Designing a minibinder against ribosomal RNA large subunit methyltransferase H

This site on bacterial ribosomal RNA large subunit methyltransferase H mixes leucines, alanines and a proline with arginines, acidic residues and exposed loop backbone. A binder has to cover the nonpolar surface while accommodating polar groups that would otherwise interact with water. The starting design is a helical minibinder of 71 residues that meets the site with its first helix. All structures and binding changes described here are computed predictions, not experimental observations.

Target sequence: MREILLLWVGRRGEAELERVATEYRRRIERHVAVAEVRIRPEPGRAGDPVRARAQEGERMREHLRPTDLLFALDEHGTERTTLELAEVLRTQLARGRVVFLLGSDLGLDPRLVAAGESLALSRLTLSHQLARVVLLEQLYRCFDLLAGGAYHRGELPTPGYNVPRRRRR

Starting binder sequence: NEEEEFAIFQFQMRANRLARSIDPYKAREELKQLLEEALSQTDSERVRRIFRRLYEEALEAVEEEIEELEQ

Co-folded model of the target and the binder:
């Protein structure tokens, strides 16, 4: 069974971002089983961030399986193109569940980062709420690409979809 | 305890990732190093026995891949 889990630490996002995230999750669900689990940030994070991250990591671990392929989102992680990420999904979802981990502004438990692969969505710093939306949009783009769809071209519903002169620039 | 359970989980995740590696010869080397590191971090006989068991399971998968490459 093909499954994706998004496991993230944070408070619920702004209503508009939640709507966008929900829409992309729905689109992904047409292709693969998708679950999201939100872990609440530990109280007292400012005073002891190492302990807070470790406690958040323990709660994350409770949702994980030893056969999961983990991608820890980290701006210093490996950058992948949409095509590269789609290929990872295509090959790895046949072997087990793929799990994406998002930490809060204080980051992920290093033990979880070490247990998986690090993935960078961008060299730019993104807010964690926005990073979640970006990840979901990219996952949908990957599945649409694998299904032979047109979404990856990024031109629906633009007027330039027929003969975009900007291709030469 | 919880700390020990996390260490066992982390070891298993890392060992499973190595068993899925595209380079099984390097994975075999790294798996041995992973076991040595894990054993050095605990005096618990229960945890050490679990690490060795998980290592053997992952090693078996890696060696099967090597056999397929060398046939």
């Amino acid at each position: 069974m093909r499954e994706i889990l998004l496991l993230w630490v944070g408070r619920r996002g702004e209503a508009e971002l939640e709507r966008v995230a929900t829409e992309y999750r729905r689109r992904i669900e047409r292709h693969v089983a998708v679950a999201e689990v939100r872990i609440r940030p530990e109280p007292g994070r400012a005073g002891d961030p190492v302990r807070a991250r470790a406690q958040e990591g323990e709660r994350m671990r409770e949702h994980l399986r030893p056969t999961d392929l983990l991608f820890a989102l980290d701006e210093h992680g490996t950058e992948r193109t949409t095509l590269e990420l789609a290929e990872v999904l295509r090959t790895q979802l046949a072997r087990g569940r793929v799990v994406f981990l998002l930490g809060s502004d204080l980051g992920l438990d290093p033990r979880l980062v070490a247990a998986g692969e690090s993935l960078a969505l961008s060299r730019l710093t993104l807010s964690h709420q926005l990073a979640r939306v970006v990840l979901l949009e990219q996952l949908y783009r990957c599945f649409d690409l694998l299904a032979g769809g047109a979404y990856h071209r990024g031109e629906l519903p633009t007027p330039g979809y027929n003969v975009p002169r900007r291709r030469r620039r | 305890n919880e700390e020990e359970e996390f260490a066992i989980f982390q070891f298993q995740m890392r060992a499973n990732r190595l068993a899925r590696s595209i380079d099984p010869y390097k994975a075999r080397e790294e798996l041995k190093q992973l076991l040595e590191e894990a054993l050095s971090q605990t005096d618990s006989e229960r945890v050490r026995r679990i690490f060795r068991r998980l290592y053997e399971e992952a090693l078996e998968a890696v060696e099967e891949e090597i056999e397929e490459l060398e046939q």

The first mutant changes binder phenylalanine 9 to glutamine and arginine 17 to histidine, and is predicted to destabilize the complex. In the starting design, Phe9 lies against target Arg61 and Leu64, and Arg17 against target Glu117. The mutant cannot be placed reliably, so its contacts are unknown, and either mutation could be responsible.

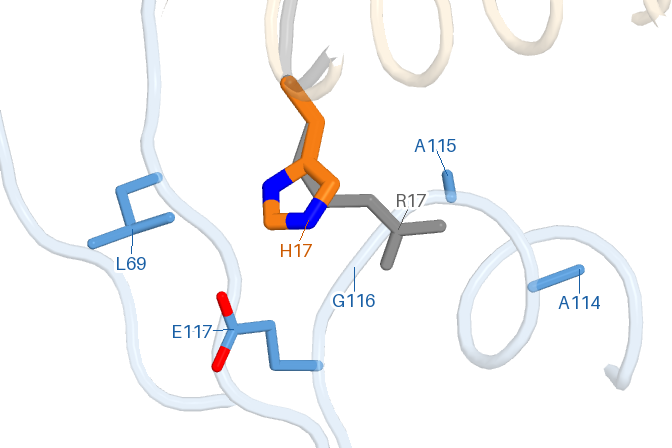
Arginine 17 to histidine, overlaid on the earlier pose, with the old side chain gray, the new one orange, and target residues including Leu69 and Glu117 blue. These views use one predicted model apiece and draw its polar contacts as dashes; only those that persist from model to model count as bonds in the text.

Changing phenylalanine 9 to arginine and arginine 17 to glutamate also makes the modelled interface deteriorate. No dependable arrangement emerges. Each mutation could bring like charges together, near target Arg61 and Glu117 respectively, but their effects cannot be separated.

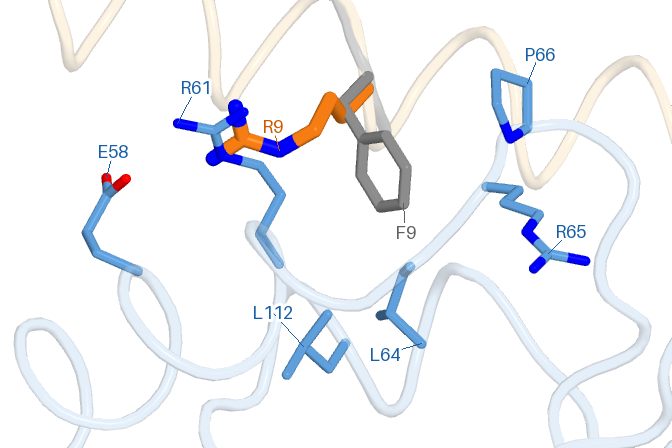
Phenylalanine 9 to arginine, overlaid on the earlier pose near target Arg61, Leu64 and Arg65.

Glutamate 65 to alanine, in the binder's third helix, leaves predicted stability about the same. Neither side chain makes a lasting target contact here, which probably explains the tolerance, although binder Arg20 loses a hydrogen bond to target Gln92. The starting design remains the running best.

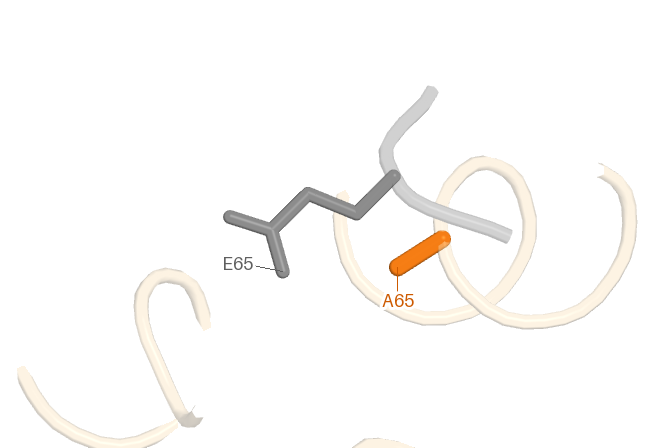
Glutamate 65 to alanine, with no target residue close enough to draw.

With phenylalanine 6 to serine, the modelled interface fares about as well as before. The original ring sits among target Glu58, Arg61, Arg111 and Leu112, while the serine mutant's placement is uncertain. The contacts do not explain why removing the ring costs so little.

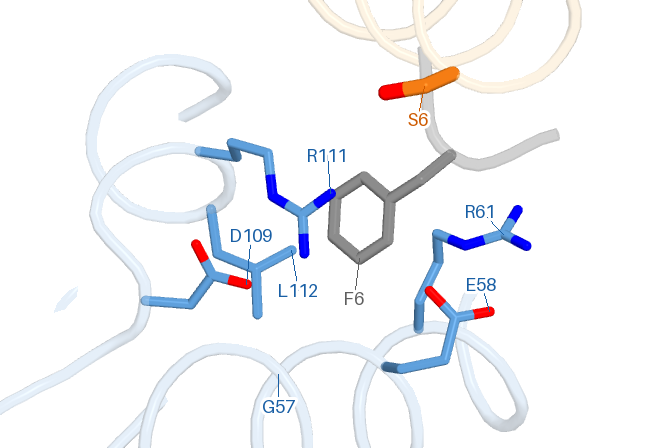
Phenylalanine 6 to serine, beside target Glu58, Arg61, Arg111 and Leu112.

Pairing glutamine 10 to glutamate with glutamate 57 to lysine is predicted to be roughly neutral. Binder Glu10 still touches target Ala115 but lacks the glutamine's hydrogen bond to the backbone of target Arg111, suggesting that this bond is dispensable. Position 57, on the third helix, has no persistent target contact in either form.

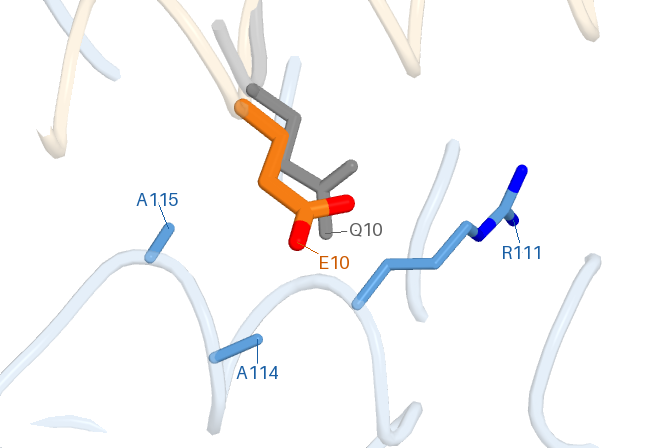
Glutamine 10 to glutamate, beside target Arg111, Ala114 and Ala115.

Methionine 13 to asparagine is predicted to destabilize the complex. The methionine nestles among target Pro66, Asp68, Leu70 and Ala115, and the mutant has no well-defined placement. A shorter, polar amide is probably a poor substitute for a flexible hydrophobic chain on this largely nonpolar patch.

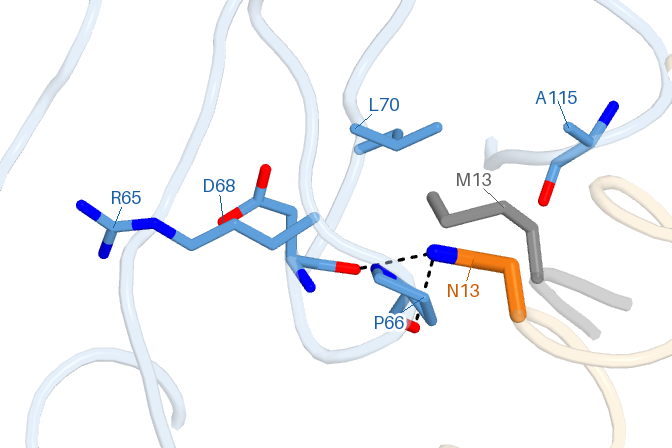
Methionine 13 to asparagine, among target Pro66, Asp68, Leu70 and Ala115.

When phenylalanine 9 to glutamine is made alone, the modelled interface deteriorates. The ring that meets target Arg61 and Leu64 is gone, and no new contacts can be assigned with confidence. This mutation is therefore unfavorable even without the histidine that accompanies it in the first mutant.

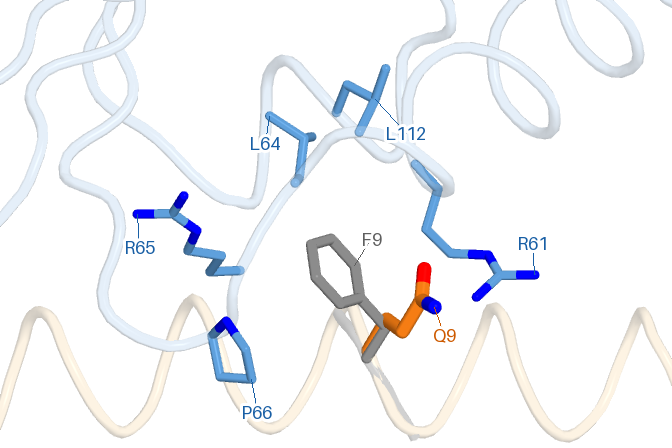
Phenylalanine 9 to glutamine, overlaid on the earlier pose near target Arg61, Leu64 and Leu112.

A mutant combining phenylalanine 6 to glutamate and phenylalanine 9 to glutamate is predicted to destabilize the complex. Both rings originally touch target Arg61, yet the acidic replacements yield no reliable binding geometry. Nearby positive charge apparently does not repay the loss of nonpolar surface and the cost of stripping water from carboxylates.

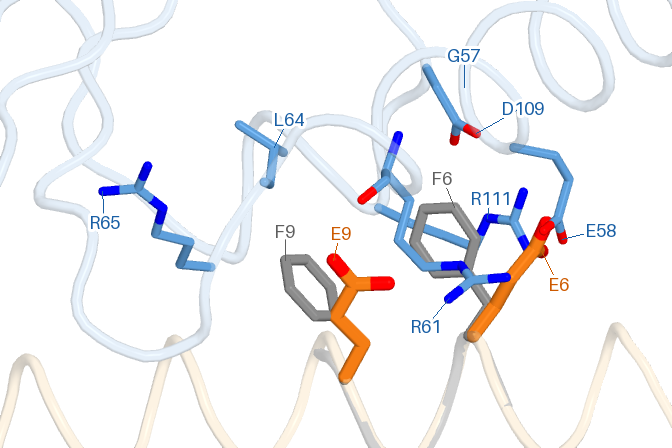
Phenylalanines 6 and 9 to glutamate, overlaid on the earlier pose near target Glu58, Arg61, Leu64 and Arg111.

With phenylalanine 9 to alanine, the modelled interface again deteriorates, and the binder's position is uncertain. Alanine adds no polarity, so the likely problem is that a methyl group cannot cover target Arg61 and Leu64 as the ring does.

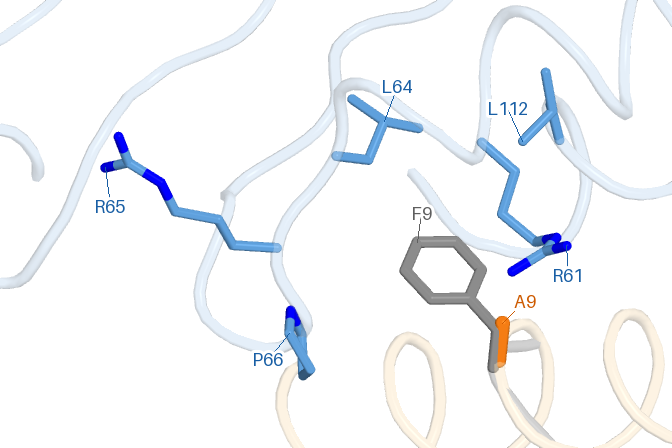
Phenylalanine 9 to alanine, overlaid on the earlier pose near target Arg61, Leu64 and Leu112.

Glutamate 2 to valine together with phenylalanine 6 to tryptophan is predicted to stabilize the complex greatly. Binder Val2 removes a negative charge close to target Glu58 and only grazes that residue and Arg111. Binder Trp6 keeps the phenylalanine's neighbors, reaches target Gly57 and hydrogen bonds to Glu58, which suits an indole with its NH donor. Elsewhere, binder Phe9 gains contact with target Ala115 and the backbone of binder Ser21 bonds to target Arg95, while binder Arg14 loses contact with target Ala114. Relief of repulsion and the larger ring may both help, but neither is tested alone. Both mutations are carried forward in the new running best.

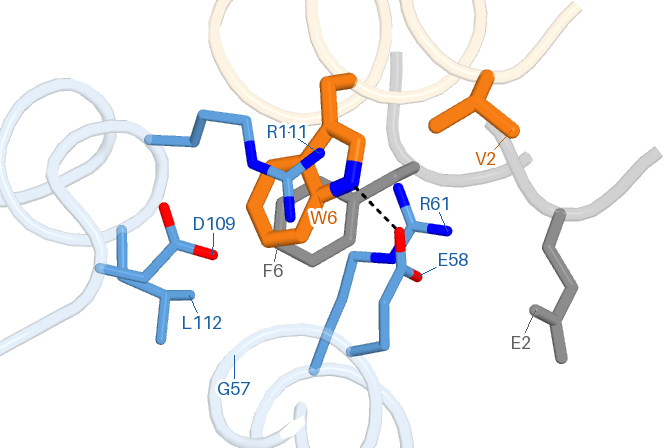
Phenylalanine 6 to tryptophan and glutamate 2 to valine, with target Gly57, Glu58, Arg61, Arg111 and Leu112.

On this background, glutamine 12 to asparagine with alanine 58 to lysine makes little predicted difference and is not kept. Binder Asn12 exchanges the glutamine's packing against target Pro66 for a hydrogen bond to its backbone, perhaps an even trade. Binder position 58, on the third helix, has no consistent target contact before or after.

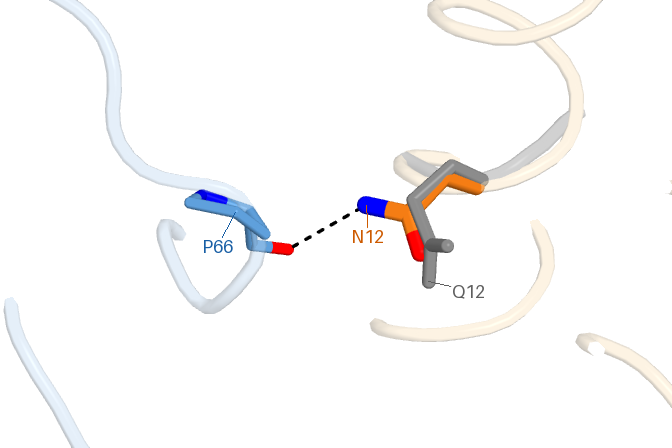
Glutamine 12 to asparagine, beside target Pro66.

When glutamine 10 to asparagine accompanies glutamate 65 to arginine, the modelled interface deteriorates. The shorter Asn10 loses the backbone bond to target Arg111 and only brushes that helix. In the running best, binder Glu65 now forms a salt bridge with target Arg95, so arginine replaces an attraction with neighboring like charges. Binder Ile22 also leaves target Thr91, although binder Arg17 gains a bond to the backbone of target Gly116. Either mutation could account for the decline.

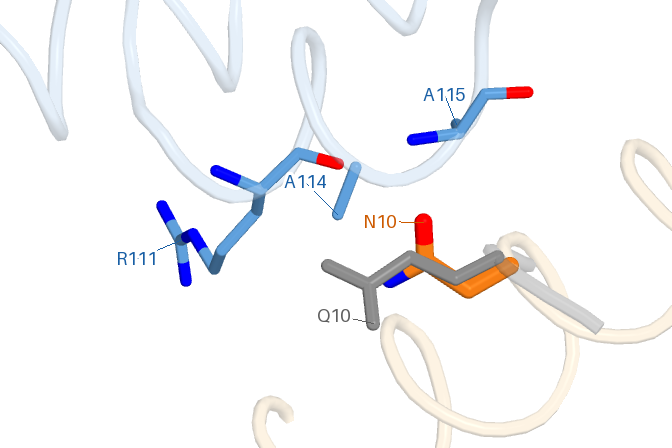
Glutamine 10 to asparagine, beside target Arg111, Ala114 and Ala115.

Phenylalanine 9 to glutamate with arginine 14 to leucine is predicted to destabilize the complex severely. In the running best, Phe9 contacts target Arg61, Leu64, Leu112 and Ala115, and Arg14 rests against Ala115. The mutant's geometry is unresolved. A penalty for putting charge among the leucines would fit the other position 9 results, though Leu14 may contribute.

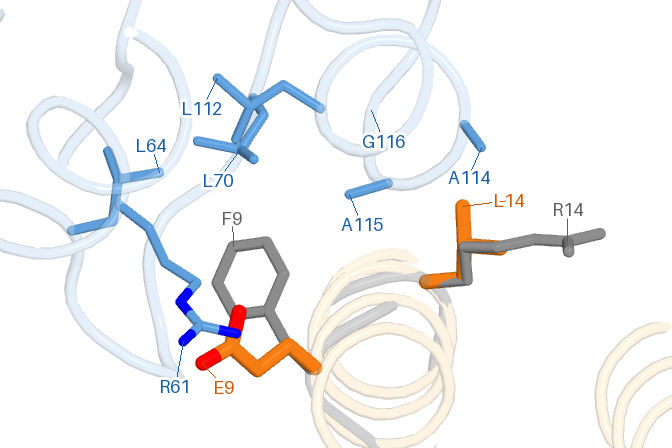
Phenylalanine 9 to glutamate and arginine 14 to leucine, overlaid on the earlier pose near target Arg61, Leu64, Leu112 and Ala115.

With arginine 17 to glutamate alone, the modelled interface deteriorates sharply. The arginine lies along target Leu69 in the running best, whereas the mutant finds no trustworthy placement. Glutamate offers less hydrocarbon to cover the leucine and may be repelled by nearby target Glu117.

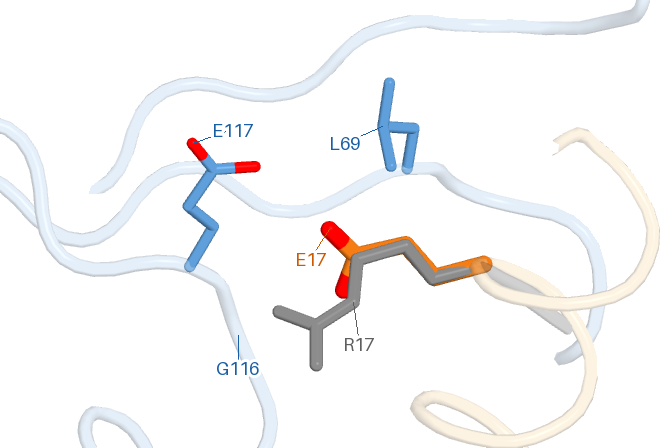
Arginine 17 to glutamate, overlaid on the earlier pose near target Leu69, Gly116 and Glu117.

Glutamine 10 to lysine is predicted to stabilize the complex and joins the running best. The lysine gives up the backbone bond to target Arg111 but lies across Ala114 as well as Ala115, and binder Arg14 gains a hydrogen bond to the Ala114 backbone. Lysine's long chain plausibly suits the alanines, while its charge may favor the carbonyls at the end of that target helix.

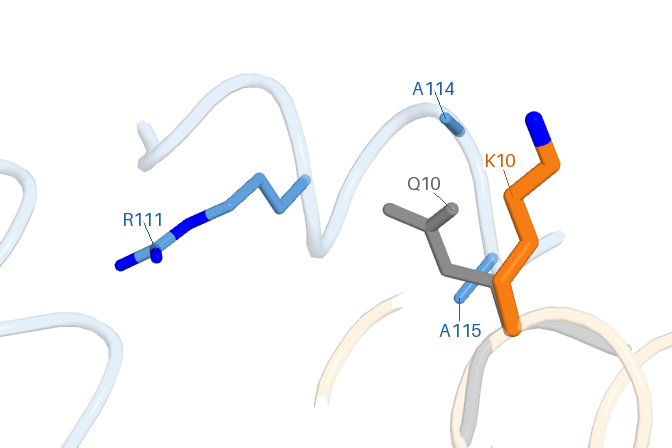
Glutamine 10 to lysine, beside target Arg111, Ala114 and Ala115.

Glutamine 12 to asparagine and alanine 58 to lysine are then repeated with Lys10 present, and this time the modelled interface deteriorates. Binder Asn12 only skims target Pro66, without the hydrogen bond it makes on the earlier background, and binder Lys58 still has no steady partner. The glutamine's packing seems to be lost without compensation, a reminder that the same mutations can behave differently in a different background.

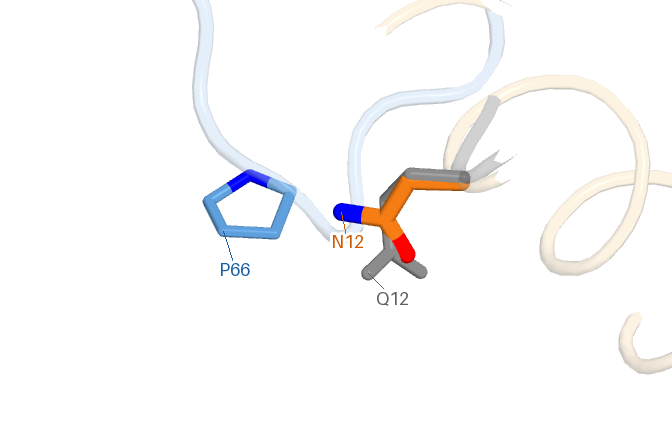
Glutamine 12 to asparagine, shown with target Pro66.

The best design overall carries glutamate 2 to valine, phenylalanine 6 to tryptophan and glutamine 10 to lysine. Its interface is confidently modelled, and its complex is predicted to be much more stable than the starting one.

Final binder sequence: NVEEEWAIFKFQMRANRLARSIDPYKAREELKQLLEEALSQTDSERVRRIFRRLYEEALEAVEEEIEELEQ

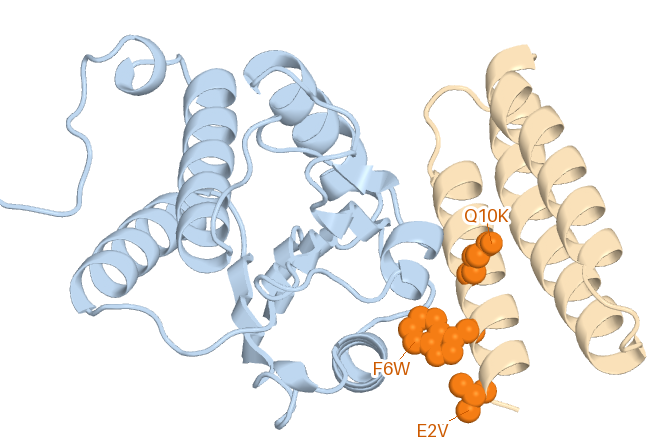
The whole final complex, with the target pale blue, the binder pale orange and the side chains that differ from the start as orange spheres.

The predictions favor a first helix with large hydrophobic side chains at the center of the interface: Phe9 against target Arg61, Leu64, Leu112 and Ala115, and Met13 against target Pro66, Leu70 and Ala115. Near target Glu58, they favor Trp6 combined with an uncharged Val2. Long, basic side chains suit the flanks, with Lys10 over target Ala114 and Ala115, and Arg17 along target Leu69.

Polar contacts complete the modelled interface. Binder Asn16 and Arg20 hydrogen bond to the target's loop backbone, and binder Glu5 and Glu65 pair with target Arg61 and Arg95 respectively, although the value of these contacts is not isolated. The predictions argue against small or polar residues at position 9, a short amide at 13 and an acid at 17. Less directly, paired mutations counsel caution about shortening the side chains at 10 and 12, or placing a positive charge at 65 beside target Arg95.